# Antibody swaps against an HD domain-containing protein from Anopheles atroparvus

Target sequence: MAGITSEELLKTYTKCVNFAAIKHRNQRRLDTEQTPYVNHPIGVAYILTAEAGVTNLEVLQAAILHDTVEDTETTFEEIETHFGATVRSLVQERHDC

Starting antibody Fv, with each chain numbered sequentially: VH: EVHLVESGGALVKPGGSLKLSCAASGFLLAYYHFSWVRQTPDKRLEWVATINNDGSNIYYPDSVKGQFTISRDNAKNTLYLQMSSLKSEDTAMYYCSITQHRMLLYWGQGTSVTVSS VL: DVLMTQTPLSLPVSLGDQASISCKSSQSLVSFFGINYLEWYLQKPGQSPKLLVYKASNRISGVPDRFSGSGSGTDFTLKISRVEAEDLGTYYCFQNKHRPYAFGGGTKLEIK

Co-folded model of the target and the binder:
Amino acid sequence: MAGITSEELLKTYTKCVNFAAIKHRNQRRLDTEQTPYVNHPIGVAYILTAEAGVTNLEVLQAAILHDTVEDTETTFEEIETHFGATVRSLVQERHDC
Amino acid sequence: EVHLVESGGALVKPGGSLKLSCAASGFLLAYYHFSWVRQTPDKRLEWVATINNDGSNIYYPDSVKGQFTISRDNAKNTLYLQMSSLKSEDTAMYYCSITQHRMLLYWGQGTSVTVSS
Amino acid sequence: DVLMTQTPLSLPVSLGDQASISCKSSQSLVSFFGINYLEWYLQKPGQSPKLLVYKASNRISGVPDRFSGSGSGTDFTLKISRVEAEDLGTYYCFQNKHRPYAFGGGTKLEIK
């Protein structure tokens, strides 16, 4: 988090959550309630913070975005433009393995 | 309650074409990802295609790329597999499956394709 | 491509026995997040396959706790602590980390 203020961190994090929510807006989980899909990547980020103590911004953003390229029209270039090369690399490593 | 019913399987000659359908009921197809998986006579399973909920992302193994085309018509709640240039090794039971996180969560009953002279 | 090797090909048992099925992959299936992209499916005679275990060790809702998946990386095991008649059929492991995704060759669990 070197070089980022608490205010900028919050803005960047909420931008990421909003981006994922928009990209997954027409996707549902296969459960009895047909839950909006985006609660899955948000839940992953929650487990990382609340249970594993992970607070690195770029890791949390990658967790939120990890299915966007595979599941939606999102491109890796789009992720890099909005969230930087490190977030893109983390998402791409998950997608392309 | 969720139902997937595959259809369109037939006996075809080598070089022929066939279009398989997978009709969904009890849910909106538009919300979910789908895959086609085939089972050859020796009981081996092979993943052959995946399509996301709006068709913007489609994946195939190289073994069928350029030969098979997965598509969806969300208004008709139906998934398709167009197969061309069929070969004897394409003989199989073809299943459609609801896919989430690359998992094949629910499978239809399958439709049989036989490619023989 | 990832080669998936299951052993044994046939596993004859008596009801109540413990059964153990091995699946080995030619490439690692663990992500940098520590998730193993390995699943187990059961196909009963005359039926389509059904998912039992995902992420190597997580049972799908409704799967009895006598089923236990374990392993990481390239070596995975499915154990059934007390085989029941409804457990008979062919078990497949499936890797979904590397495209093309691939199944193992299957292990037929059958009565001695």

All structures and binding effects here are computed, not measured.

## The target's loops and nearby helices

Round 1. Heavy-chain Y31 packs against target R28 and shares a backbone hydrogen bond with it, while heavy-chain N57 bonds to the backbone of target V69, E70 and T72. Is heavy-chain Y31H + N57T likely to strengthen binding?

Result: No, it probably weakens it greatly. No reliable pose emerges, and the two swaps cannot be judged separately. The starting design remains the reference, the best design so far.

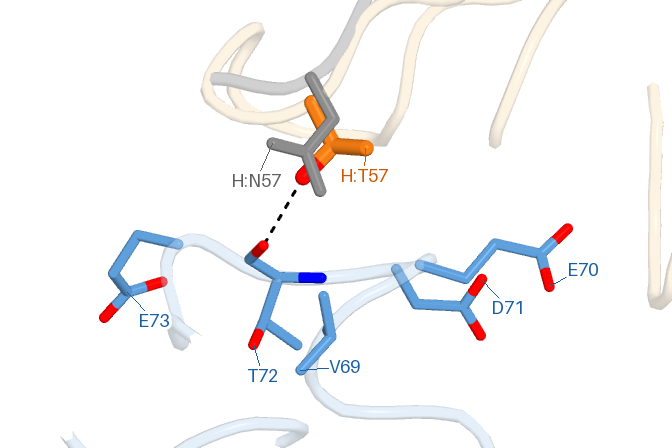
Heavy-chain N57T beside target V69 to E73, with the old side chain gray, the new one orange and target residues blue. Only one of the repeated predictions is pictured each time, with dashes for its possible hydrogen bonds; the text goes by what most predictions agree on, which may be fewer bonds.

Round 2. Light-chain F33 grazes target V59, and light-chain R99 hydrogen-bonds to target H95. Is light-chain F33Q + R99Y predicted to be deleterious to binding?

Result: Yes, severely. The complex cannot be placed with confidence. Losing either the hydrophobic ring or the positive charge could be responsible.

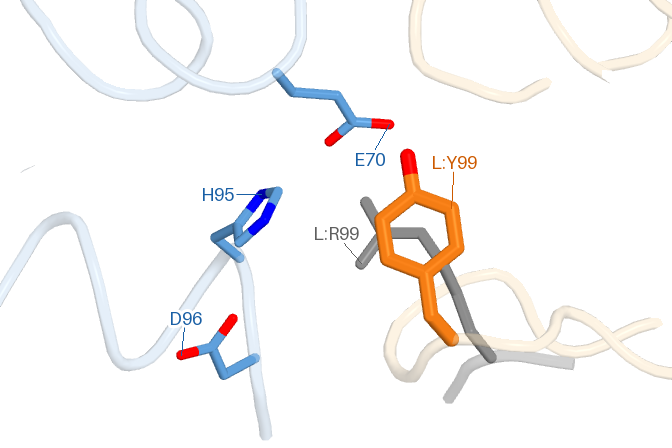
Light-chain R99Y with target E70, H95 and D96.

Round 3. Heavy-chain H101 hydrogen-bonds to target Y37 and packs against Y37 and H40. Should I expect heavy-chain H101S to leave binding intact, or change it?

Result: Expect a change for the better, and this becomes the reference. Serine keeps the bond to target Y37 without the packing, while light-chain R99 gains contacts with target H95 and C97. A smaller polar side chain may let the surrounding loops settle closer.

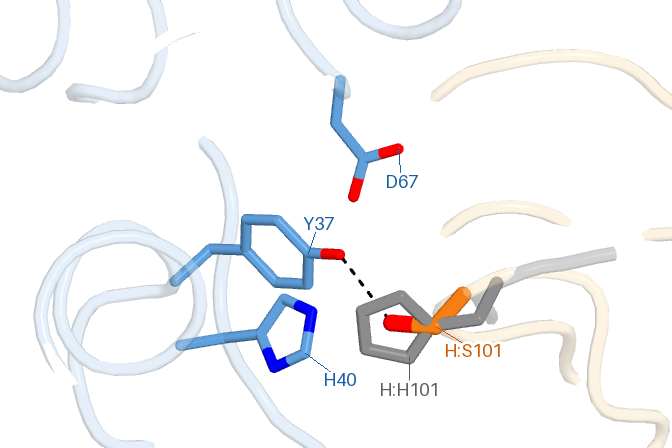
Heavy-chain H101S with target Y37, H40 and D67.

Round 4. Heavy-chain N57 still holds the backbone of target V69, E70 and T72. Heavy-chain Q100 lies against target R29 and Y37 and bonds to the L30 backbone. Does heavy-chain N57K + Q100Y tend to improve or spoil modelled binding?

Result: It tends to spoil it badly, leaving no dependable pose. Tyrosine may be too bulky for this spot, though the lysine could also contribute.

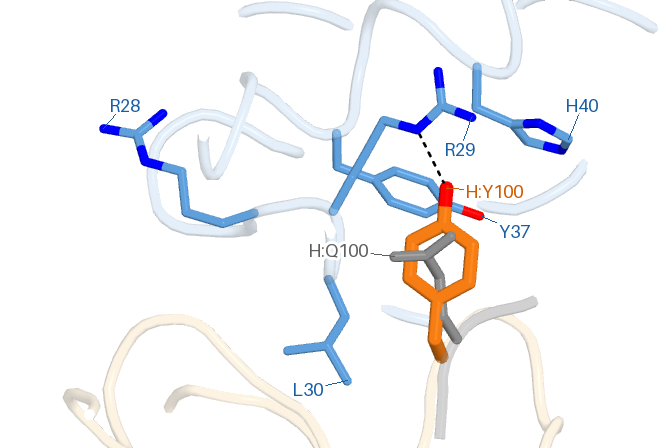
Heavy-chain Q100Y with target R28, R29, L30, Y37 and H40.

Round 5. Heavy-chain Y31 rests on target R28, and heavy-chain Y106 just brushes target L30. Will heavy-chain Y31D + Y106S let the binder engage more strongly?

Result: No, far less strongly, by prediction, and the pose is uncertain. Aspartate might seem a natural partner for arginine, but this pair removes two rings that may supply packing or support the loops.

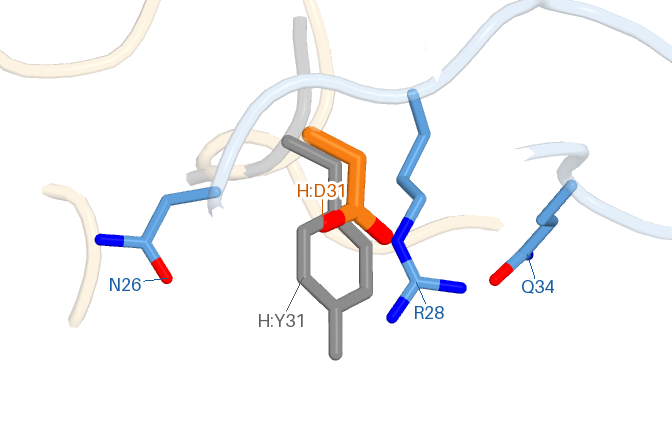
Heavy-chain Y31D overlaid on the reference pose, with target N26, R28 and Q34.

## Around target E70 and the hydrophobic patch

Round 6. Heavy-chain Y59 packs against target E70 and H95. Light-chain R99 forms a salt bridge with target E70 and contacts H95 and C97. Suppose heavy-chain Y59E + light-chain R99T were present. Would the binder become poorer?

Result: Yes, a much poorer one is predicted, with no trustworthy pose. Adding a negative charge and removing a positive one beside target E70 plausibly creates repulsion.

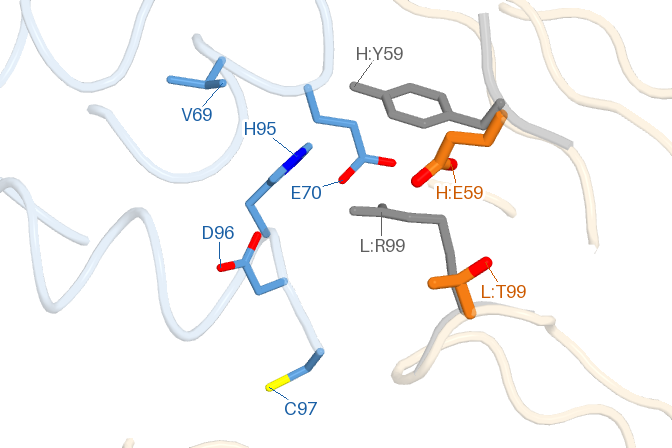
Light-chain R99T and heavy-chain Y59E overlaid on the reference pose, with target V69, E70, H95, D96 and C97.

Round 7. Heavy-chain N57 makes its backbone bonds around target E70, and heavy-chain Y106 only skims target L30. Is heavy-chain N57R + Y106F likely to strengthen binding?

Result: No, it is probably neutral, and the reference stands. Arginine bonds to the backbone of target V69, T72 and T74 and packs against E70 and T72, while phenylalanine still skims L30. The arginine seems to trade one workable grip for another.

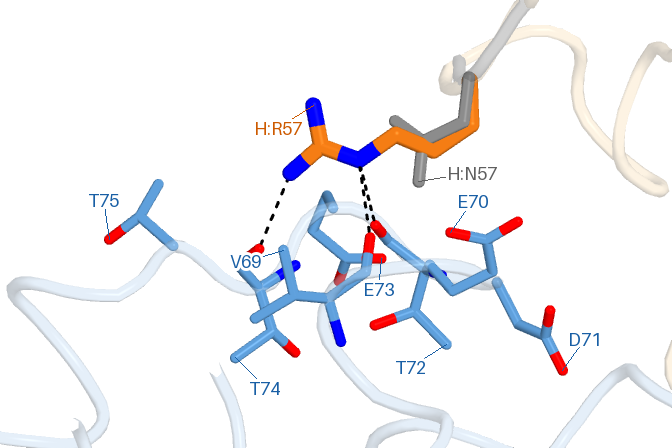
Heavy-chain N57R with target V69 to T75.

Round 8. Light-chain F33 now packs against target L48, A62 and A63, and light-chain Y101 lightly touches target E70. Is light-chain F33K + Y101D expected to be deleterious?

Result: Yes, strongly so, and no convincing pose is found. Lysine would bring a charge into a hydrophobic patch, and aspartate would face a like charge. Either could explain the loss.

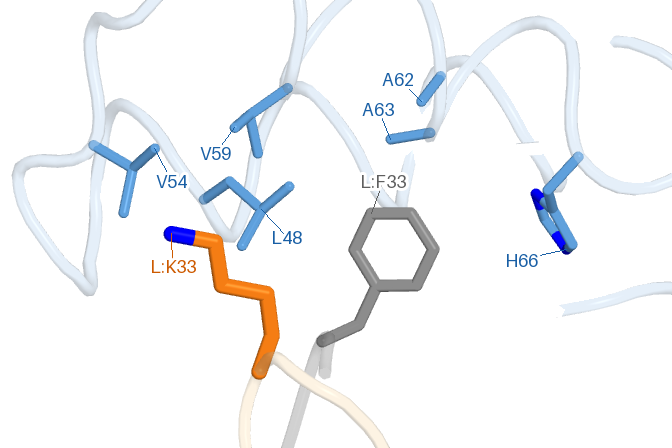
Light-chain F33K overlaid on the reference pose, with target L48, V54, V59, A62, A63 and H66.

## The target's charged loop residues

Round 9. Heavy-chain H33 hydrogen-bonds to target Q27 and packs against Q27 and D71, while heavy-chain N57 bonds to the backbone of target V69, E70 and T72. Should I expect heavy-chain H33N + N57T to leave binding intact, or change it?

Result: The prediction is a change for the better, and both swaps enter the reference. Asparagine bonds to target D71, and threonine keeps only the T72 backbone bond. Heavy-chain N53 takes over target Q27, and heavy-chain R102 gains a salt bridge with target D67, although some packing is lost elsewhere.

The gain may come from this rearrangement, and neither swap can claim it alone. Since threonine is accommodated here, heavy-chain Y31H becomes the likelier cause of the loss in round 1.

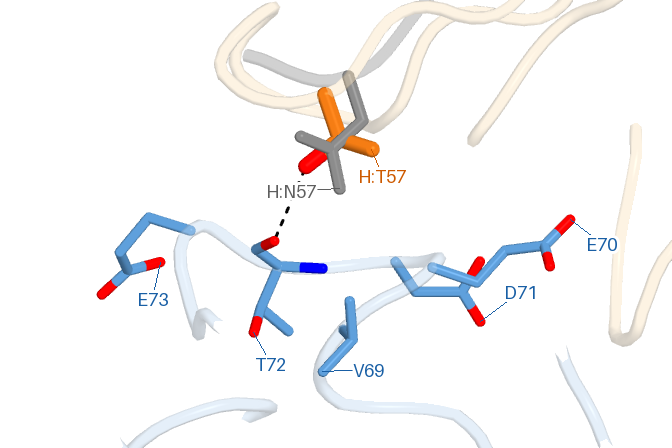
Heavy-chain N57T with target V69 to E73.

Round 10. Heavy-chain Q100 packs against target R29 and Y37 and bonds to the L30 backbone. Could you tell me whether heavy-chain Q100E tends to improve or spoil predicted binding?

Result: It seems to do neither, so glutamine stays. Glutamate keeps those contacts and adds a salt bridge with target R29. The cost of stripping water from the charge may cancel that benefit.

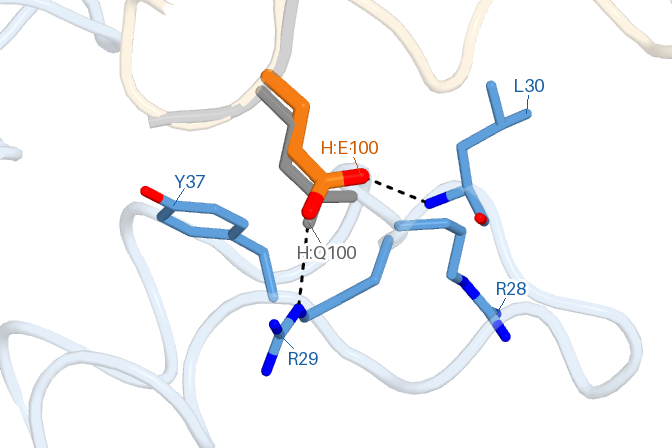
Heavy-chain Q100E with target R28, R29, L30 and Y37.

Round 11. Light-chain K97 makes slight contact with target E93 and R94, and light-chain Y101 hydrogen-bonds to target E70. Will light-chain K97R + Y101R let the binder engage more strongly?

Result: No, about as strongly in the model, and neither swap is kept. The arginines form salt bridges with target E93 and E70 respectively, but heavy-chain R102 loses its bridge to target D67. The gains and losses may offset each other.

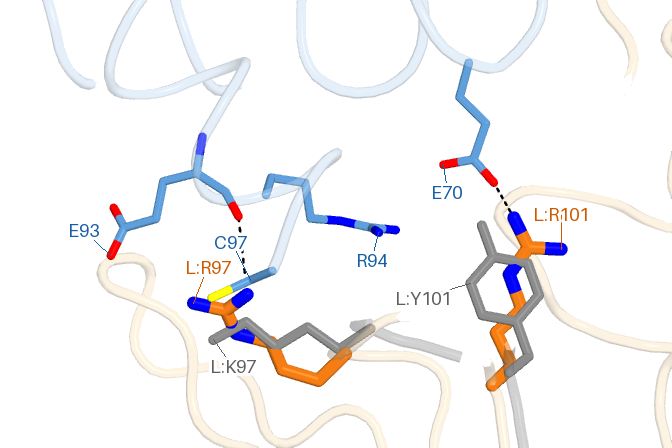
Light-chain K97R and Y101R with target E70, E93, R94 and C97.

## The helical face and the rim of the interface

Round 12. Heavy-chain S101 hydrogen-bonds to target Y37, and light-chain F32 packs against target V59, A62 and L90. Suppose heavy-chain S101T + light-chain F32Y were present. Would the binder become poorer?

Result: Yes, a poorer one is predicted. Threonine packs against target Y37 and H40 but loses the hydrogen bond. Tyrosine keeps only target L90, and light-chain F33 shifts toward target V59 and A62. Either the added methyl or the added hydroxyl may disturb a snug fit.

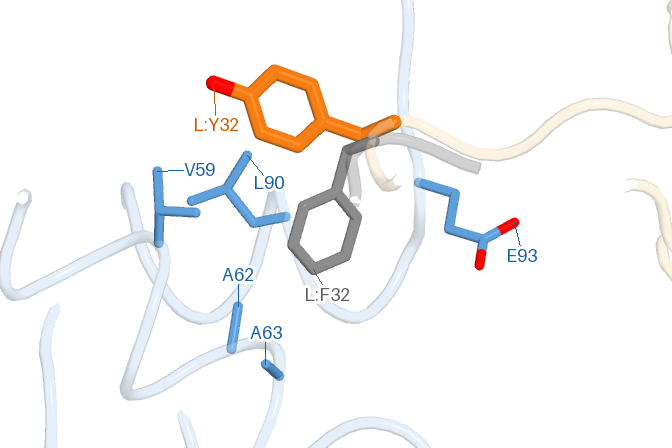
Light-chain F32Y with target V59, A62, A63, L90 and E93.

Round 13. Light-chain I35 barely reaches target V44, and light-chain H98 grazes target D96. Is light-chain I35M + H98Y likely to strengthen binding?

Result: Yes, likely, and the pair joins the reference. Methionine packs against target V44, while tyrosine only brushes target E93 and R94. The longer, flexible hydrophobic side chain is a plausible source of the gain, though it is not tested alone.

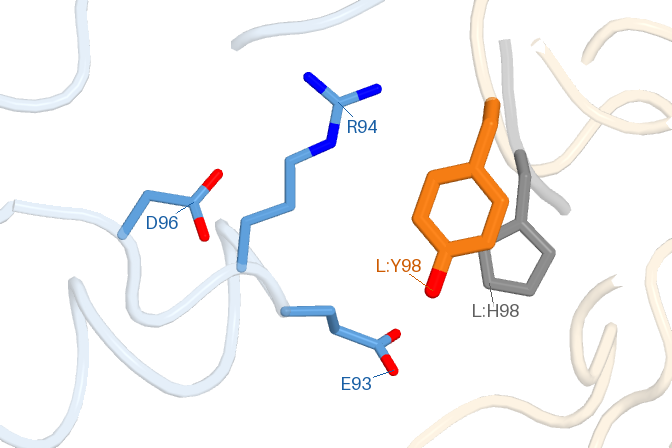
Light-chain H98Y with target E93, R94 and D96.

Round 14. Heavy-chain Y31 retains its packing and backbone bond with target R28. Is heavy-chain Y31N predicted to be deleterious?

Result: Yes, and tyrosine stays. Asparagine keeps both contacts, and heavy-chain Q100 moves its backbone bond from target L30 to R28, so the contacts offer little explanation. Tyrosine's broad ring may cover the arginine better, which would also fit rounds 1 and 5.

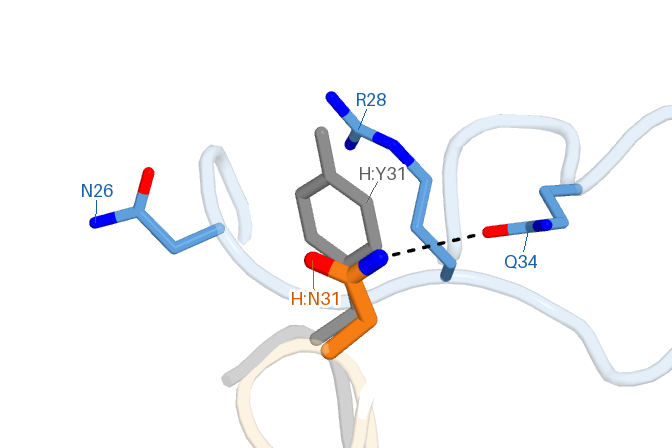
Heavy-chain Y31N with target N26, R28 and Q34.

Round 15. Light-chain F32 sits against target V59, A62, A63 and L90. Should I expect light-chain F32K to leave binding intact, or change it?

Result: Expect a change for the worse. Lysine leaves the patch to form a salt bridge with target E93, and heavy-chain R102 loses its bridge to target D67. As with tyrosine in round 12, a more polar side chain gives up hydrophobic packing that appears to matter.

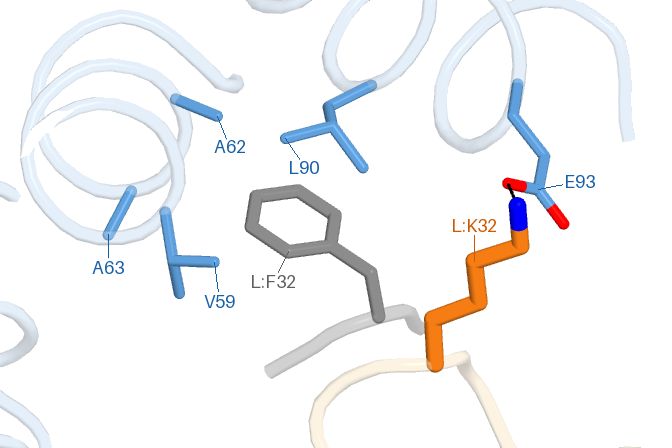
Light-chain F32K with target V59, A62, A63, L90 and E93.

Round 16. Light-chain S31 has no lasting contact with the target. Does light-chain S31D tend to improve or spoil computed binding?

Result: It tends to spoil it. Aspartate makes no lasting contact either, but light-chain F32 loses target A62 and heavy-chain R102 loses target D67. The effect is probably indirect, perhaps through the shape or charge of the loop.

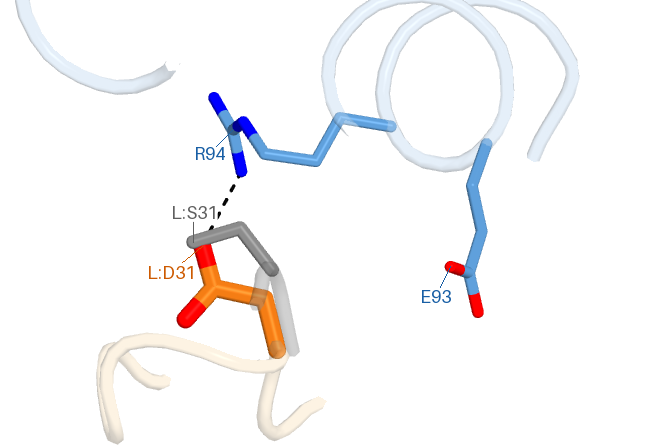
Light-chain S31D with target E93 and R94.

## What this target wants from a binder

The best design is the reference from round 13, carrying heavy-chain H33N + N57T + H101S and light-chain I35M + H98Y. It is predicted to bind far better than the start, with moderate confidence in the modelled interface.

Final sequences: VH: EVHLVESGGALVKPGGSLKLSCAASGFLLAYYNFSWVRQTPDKRLEWVATINNDGSTIYYPDSVKGQFTISRDNAKNTLYLQMSSLKSEDTAMYYCSITQSRMLLYWGQGTSVTVSS VL: DVLMTQTPLSLPVSLGDQASISCKSSQSLVSFFGMNYLEWYLQKPGQSPKLLVYKASNRISGVPDRFSGSGSGTDFTLKISRVEAEDLGTYYCFQNKYRPYAFGGGTKLEIK

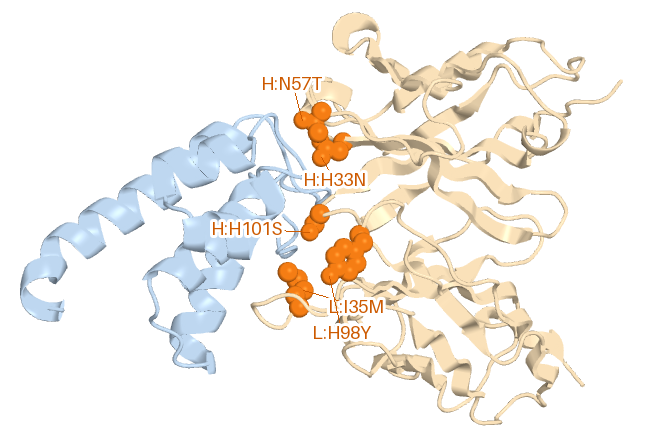
The final complex, with the target pale blue, the binder pale orange and side chains that differ from the start as orange spheres.

The predictions favor hydrophobic side chains against the target's helices: light-chain F32, F33 and M35 together cover target V44, L48, V59, A62, A63 and L90. Along target R28 to L30, they favor keeping heavy-chain Y31, which shares that stretch with heavy-chain Y32, I98, Q100 and L105.

They also favor small polar residues at heavy-chain 101, where serine bonds to target Y37, and at heavy-chain 33 and 57, beside the target's acidic loop. Heavy-chain R102 and light-chain R99 and K97 supply positive partners for target D67, E70 and E93, but further salt bridges bring no predicted gain.

The changes to avoid are replacing heavy-chain Y31, making light-chain 32 polar and putting aspartate at light-chain 31. On the weaker evidence of paired swaps, the predictions also discourage a polar residue at light-chain 33, removal of light-chain R99, a bulky ring at heavy-chain 100 and new negative charge near target E70.